The target is acylphosphatase.

Target sequence: MQLYVLITGRVQGVGFRNFTQLNAKQLGINGYAKNLPNGKVEVVAEGDKSQLDALIALLKEGPRYARVDALEIDERPFTGDYETFGVRY

Starting minibinder sequence: QPTFTATDDDGDGDDNRITIIYDPDRRQIVIIFPDGRRIIGIAPHLEALFRYLRQSRDPRLRRAGRRLLRYFRRHHRREYRRYRHYFQ

The predicted pose of the binder on its target:
Amino acid sequence: MQLYVLITGRVQGVGFRNFTQLNAKQLGINGYAKNLPNGKVEVVAEGDKSQLDALIALLKEGPRYARVDALEIDERPFTGDYETFGVRY
Amino acid sequence: QPTFTATDDDGDGDDNRITIIYDPDRRQIVIIFPDGRRIIGIAPHLEALFRYLRQSRDPRLRRAGRRLLRYFRRHHRREYRRYRHYFQ
């Protein structure tokens, strides 16, 4: 299963992408986290449903200085295109 | 948990219904689109959710935002007062 997630709030410049990468790797989730020009963070995550649900719970909280206002979540088919979880710029 | 659904079914048979689930225990609002997309708004910072609904090109989403605000007016006056300011 793949999730495409858009995160709205004070989520850039607060270590959000690194927070996401650390937790995704611990959960065995592949994909990436990327800052978008509109101030949102984009997360693509591939894994089992239980792993992805756990990641979503962590993204709702975010790192210490983040303020997460909303998550938009789109479920997509698994691609197998990712071998790790990266931070994209 | 309380649930209310905003729909704009004008009788043309299209599946344009959205589902809004308010979860006060988790301090979140989940919006589910007919295609399975979902938006989770996180309290106390629901400003972005209300802005998204208010500014949507889809009149059904704009109507859902007004219905959500009306629900807060009736049942959650403190939250209503906090959020109505951002959408007037």

All structures and outcomes here are computed predictions, not measurements, and real binding may differ.

## Candidate 1: Ile40His + Ala48Leu

Binder Ile40, in strand 4, rests against target Lys60 and Ile73 and forms a backbone hydrogen bond with Leu71. Binder Ala48, in helix 1, touches target Thr8. Per the model, Ile40His + Ala48Leu probably lowers affinity sharply, so the starting design remains the baseline. No reliable bound structure emerges. A polar ring at 40 or extra bulk at 48 could be responsible, but the pair cannot tell us which.

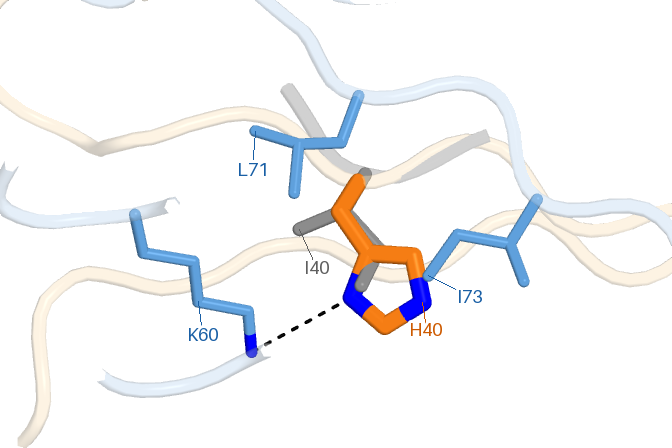
Ile40His near target Lys60, Leu71 and Ile73, with the old side chain gray, the new one orange and target residues blue. Dashes in these pictures mark polar contacts in a single prediction; some don't hold up in repeat predictions, and the text doesn't count them.

## Candidate 2: Ala48Pro

Binder Ala48, which touches target Thr8, now changes alone. The Ala48Pro form is predicted to perform better than the baseline, and replaces it. Proline only grazes target Asp69, while binder Ile42 gains contact with target Leu71 and binder Ile40 loses target Ile73. The rigid ring may help by steadying the start of helix 1 and adjusting how strand 4 sits.

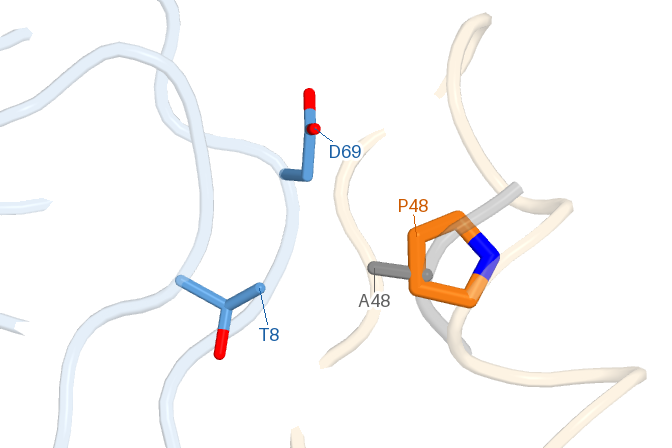
Ala48Pro with target Thr8 and Asp69.

## Candidate 3: Ile42Leu

In strand 4, binder Ile42 nestles among target Lys60, Val68, Asp69 and Leu71, pairing its backbone with Asp69. The takeaway for Ile42Leu is that predicted binding holds steady. Leucine keeps all these contacts, and binder Pro48 settles against target Asp69. The site appears to accept either hydrophobic shape. The baseline keeps isoleucine.

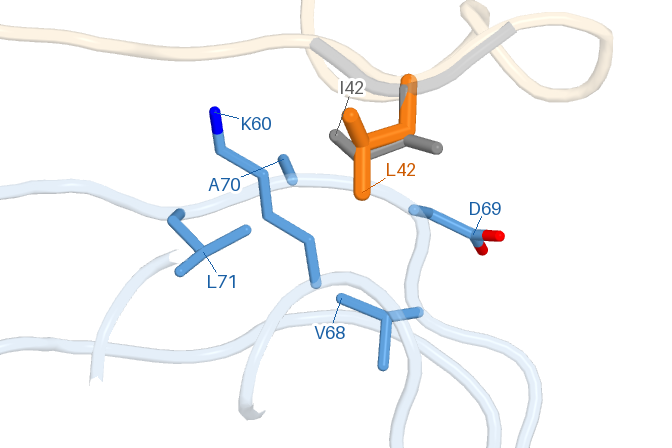
Ile42Leu among target Lys60, Val68, Asp69, Ala70 and Leu71.

## Candidate 4: Arg37Val

Binder Arg37, in strand 4, forms a salt bridge with target Glu72. When introduced into this binder, Arg37Val severely impairs modelled binding and is dropped. Valine leans on target Asp74, and the salt bridge disappears. Binder Tyr52 gains a hydrogen bond to target Glu72, and binder Pro48 meets target Asp69, yet these do not compensate. A small nonpolar group probably suits this acidic patch poorly.

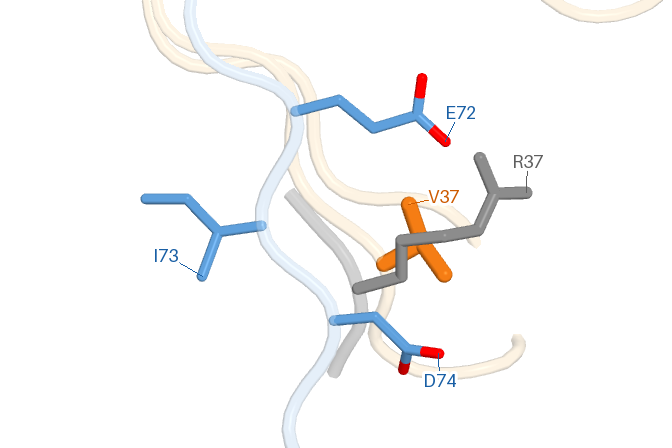
Arg37Val beside target Glu72, Ile73 and Asp74.

## Candidate 5: Arg38Ile + Ile40Tyr

In strand 4, binder Arg38 lies against target Ile73, pairs with its backbone and forms a salt bridge with Glu75. Binder Ile40 touches target Lys60 and pairs with Leu71. According to the model, Arg38Ile + Ile40Tyr probably weakens affinity greatly, and neither change is kept. The binder can no longer be placed with confidence. Losing the charge pair, crowding the strand with tyrosine, or both may be the cause.

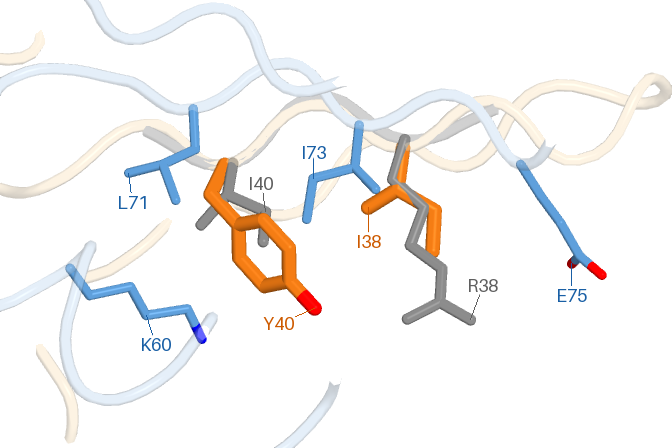
Arg38Ile + Ile40Tyr with target Lys60, Leu71, Ile73 and Glu75.

## Candidate 6: Pro48His

Binder Pro48, in helix 1, just brushes target Asp69. Against the target, the Pro48His form is expected to perform worse than the baseline, so proline stays. Histidine makes fuller contact with Asp69, but binder Ile42 loses target Leu71. This suggests that local shape matters more at position 48 than direct contact does.

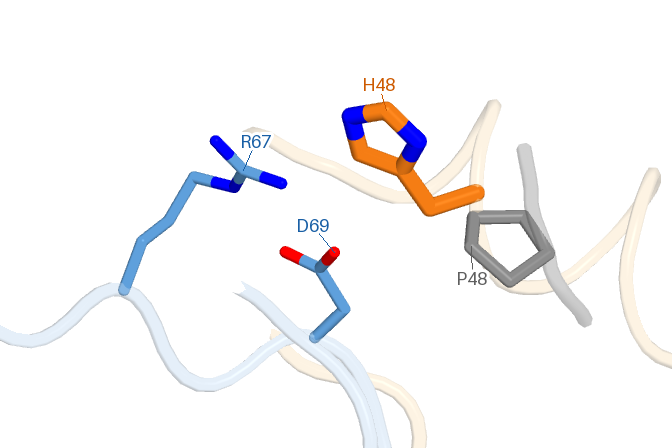
Pro48His near target Arg67 and Asp69.

## Candidate 7: His45Leu

Binder His45, in the loop before helix 1, rests on target Arg67. For His45Leu, the upshot is that computed binding deteriorates badly, and the baseline is unchanged. The model finds no trustworthy arrangement of the complex, so there are no new contacts to read. Histidine's polar ring may suit this charged neighborhood better than leucine, or may help shape the loop.

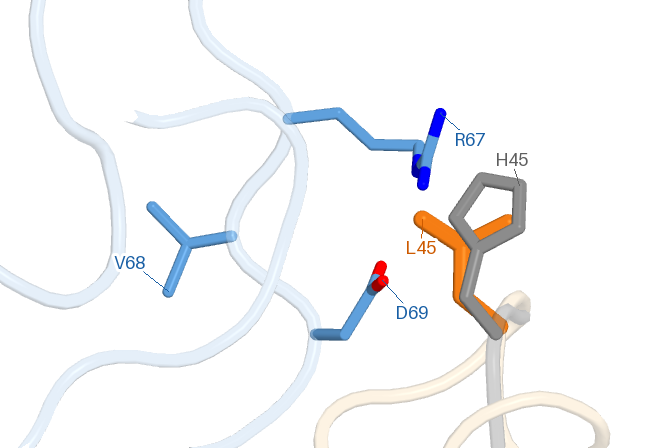
His45Leu with target Arg67, Val68 and Asp69.

## Candidate 8: Leu46Tyr + Glu79Leu

Neither binder Leu46, in a loop, nor Glu79, in helix 3, makes lasting contact with the target. Introduced together, Leu46Tyr + Glu79Leu improves predicted binding, and both changes enter the baseline. The new residues also lack stable target contacts, but binder Pro48 now presses on target Thr8 and Asp69. An indirect shift of helix 1 is plausible, though neither change can be credited alone.

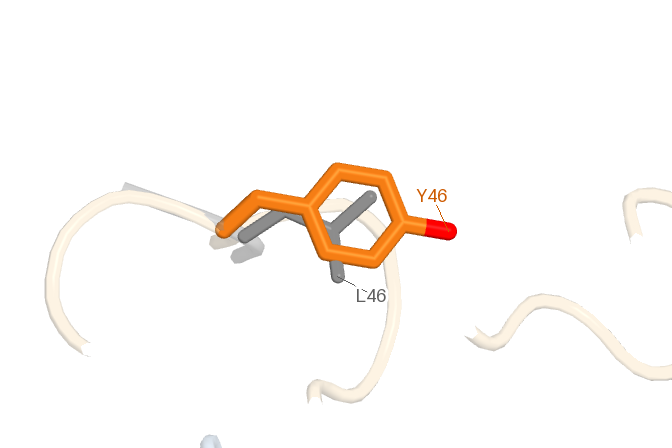
Leu46Tyr, with no target residue near enough to draw.

## Candidate 9: Asp12Gly

Binder Asp12 lies in a loop with no consistent target partner. Per the model, Asp12Gly probably leaves affinity about where it was. Glycine finds no partner either, which may explain why removing the charge matters little. The baseline retains aspartate.

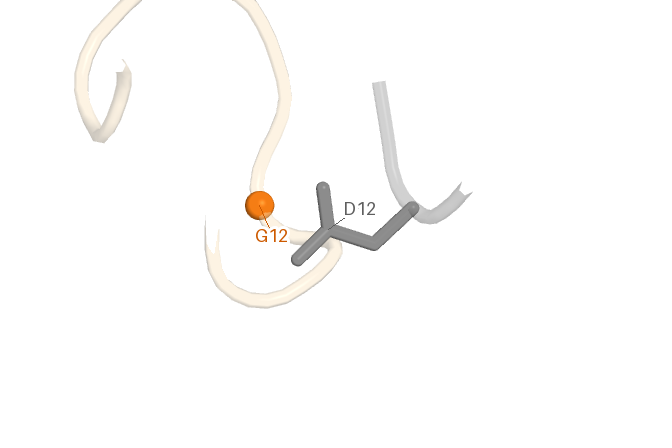
Asp12Gly, with the old binder overlaid on the new pose and no target residue close enough to show.

## Candidate 10: Arg37Asn

Binder Arg37 still makes its salt bridge from strand 4 to target Glu72. The Arg37Asn form is modelled as performing on a par with the baseline, which keeps arginine. Asparagine gives up the bridge, touches target Asp74 and hydrogen-bonds to the backbone of Glu75. Valine, on an earlier baseline, also reaches Asp74 but fares badly, so the likely requirement is a polar interaction, whether charged or neutral.

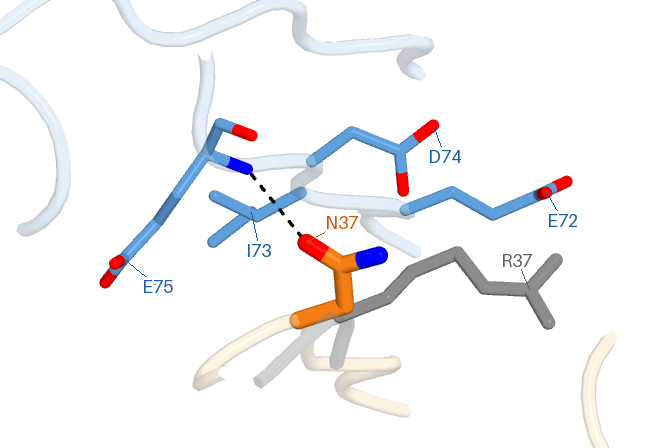
Arg37Asn alongside target Glu72, Ile73, Asp74 and Glu75.

## Candidate 11: Gly41Phe

Binder Gly41, in strand 4, has no side chain and only skims target Asp69 and Ala70. The takeaway for Gly41Phe is that predicted binding improves, making this the new baseline. The ring lies on Ala70, binder Arg37 adds packing against target Glu72, and binder Pro48 leaves target Thr8. Alanine's small side chain probably leaves room for a broad hydrophobic group to cover it.

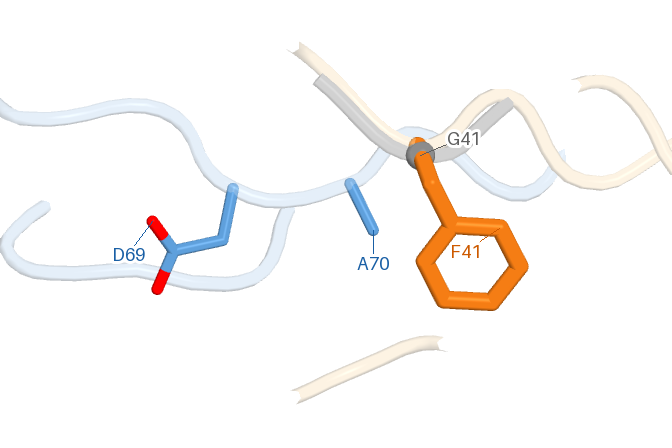
Gly41Phe opposite target Asp69 and Ala70.

## Candidate 12: Phe41Val

Binder Phe41 now covers target Ala70 from strand 4. Placed in this binder, Phe41Val is expected to impair binding greatly and is discarded. Valine scarcely reaches target Asp69 and Ala70, while binder Ile42 and Pro48 lose their packing against target Leu71 and Asp69, respectively. Although valine generally favors strands, it seems too short to replace the ring.

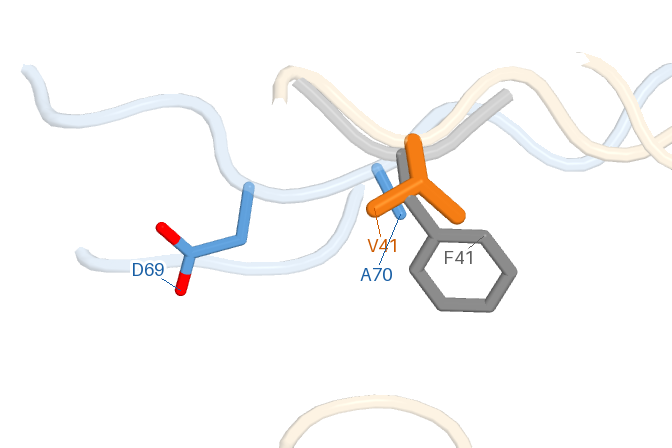
Phe41Val beside target Asp69 and Ala70.

## Candidate 13: Phe41Ile

Isoleucine, one carbon larger than valine, next replaces the binder ring that covers target Ala70. The model indicates that Phe41Ile probably lowers affinity steeply, so phenylalanine remains. Isoleucine makes only glancing contact with target Asp69 and Ala70, and binder Pro48 again loses its packing. Hydrophobicity alone appears insufficient, and branching close to the backbone may fit poorly here.

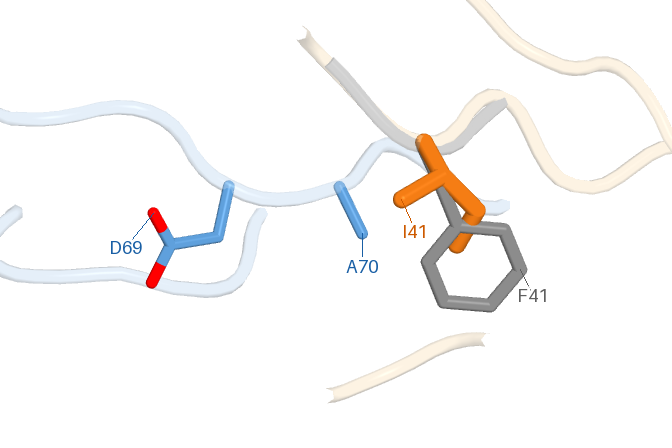
Phe41Ile near target Asp69 and Ala70.

## Candidate 14: Thr7Asp + Val30Ile

Binder Thr7, in a loop, and Val30, in strand 3, have no persistent target contacts. In the prediction, the Thr7Asp + Val30Ile form performs about as well as the baseline and is not adopted. Neither replacement engages the target. Both are probably tolerated, although opposing effects could cancel.

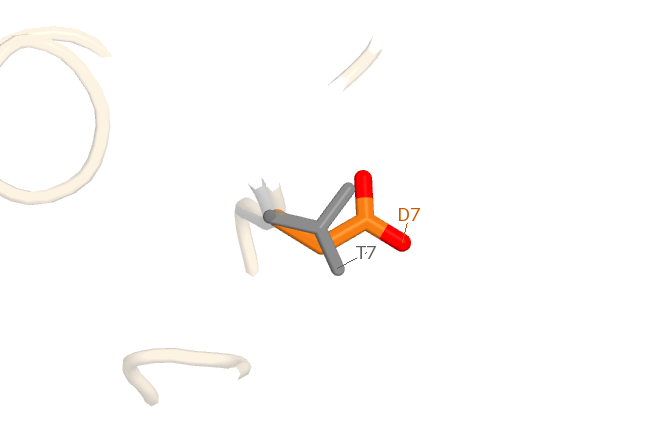
Thr7Asp, with no target residue within drawing range.

## Candidate 15: Phe41His

This change exchanges binder Phe41, lying on target Ala70, for a smaller, more polar ring. The result for Phe41His is that modelled binding deteriorates, though less than with valine or isoleucine, and the baseline stands. Histidine keeps the Ala70 contact. Binder His45 gains target Arg67, while binder Pro48 loses target Asp69. A flat ring seems to supply part of the benefit, with phenylalanine's larger nonpolar face adding more.

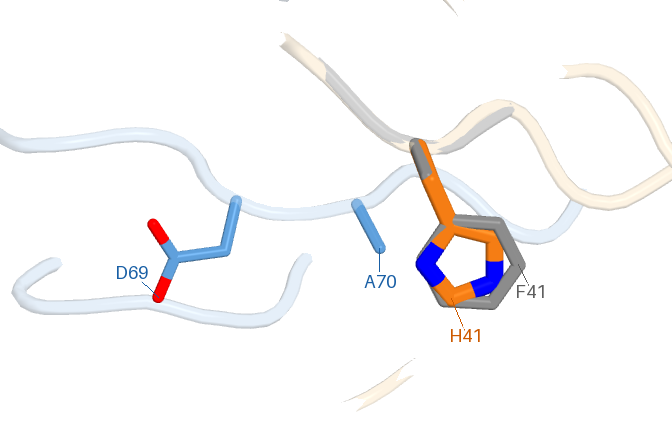
Phe41His with target Asp69 and Ala70.

## Candidate 16: Gln28Trp

From strand 3, binder Gln28 hydrogen-bonds to target Lys60. When introduced into this binder, Gln28Trp impairs predicted binding, so glutamine is retained. Tryptophan lies against Lys60 without that hydrogen bond, and binder Ile42 loses its own contact with the lysine. The bulky ring probably both removes a polar partner and disturbs neighboring packing.

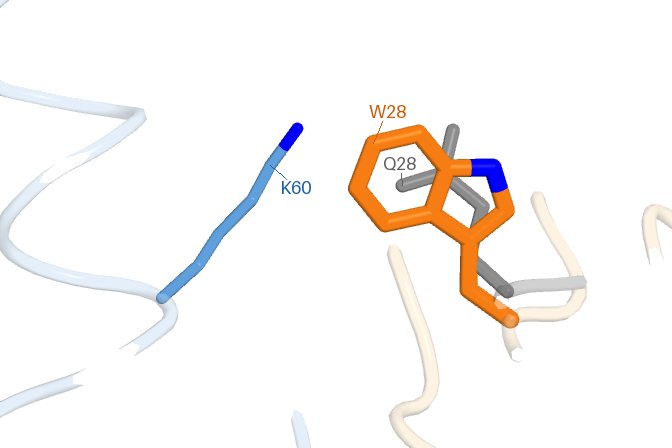
Gln28Trp next to target Lys60.

## The resulting design

The best design overall is candidate 11, carrying Gly41Phe + Leu46Tyr + Ala48Pro + Glu79Leu. It is predicted to bind far better than the starting design, and its interface is modelled with confidence.

Final sequence: QPTFTATDDDGDGDDNRITIIYDPDRRQIVIIFPDGRRIIFIAPHYEPLFRYLRQSRDPRLRRAGRRLLRYFRRHHRRLYRRYRHYFQ

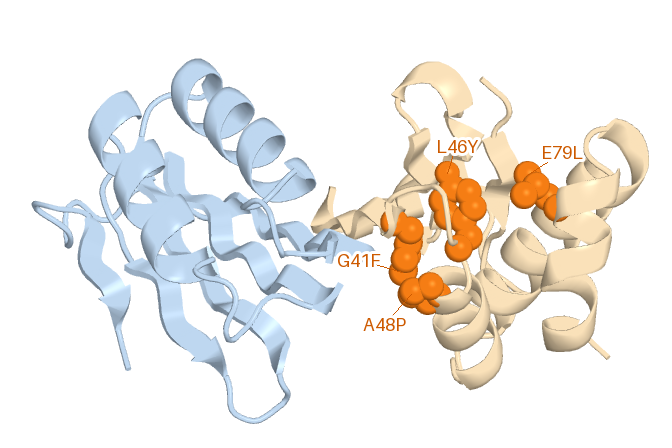
The whole final complex, with the target pale blue, the binder pale orange and side chains that differ from the start as orange spheres.

The predictions favor a binder strand running along the target's strand from Val68 to Glu75. Binder residues 38, 40 and 42 pair their backbones with target Ile73, Leu71 and Asp69, respectively. Hydrophobic side chains supply much of the packing: binder Ile39 on target Glu72, binder Ile40 on target Lys60, isoleucine or leucine at 42, and phenylalanine at 41 over target Ala70.

Around this strip, the model prefers polar partners for the target's charges: arginine or asparagine at binder position 37 by the acidic patch, and glutamine at 28 for target Lys60. Binder Arg38, which bridges to target Glu75, and Ile40 look worth keeping, although neither is changed alone. Proline at 48 and the Tyr46 and Leu79 pair are also favored in the binder, probably for indirect reasons.

The binder changes that the predictions advise against are valine at 37, leucine at 45, tryptophan at 28, histidine at 48, and replacing Phe41 with histidine or, especially, valine or isoleucine.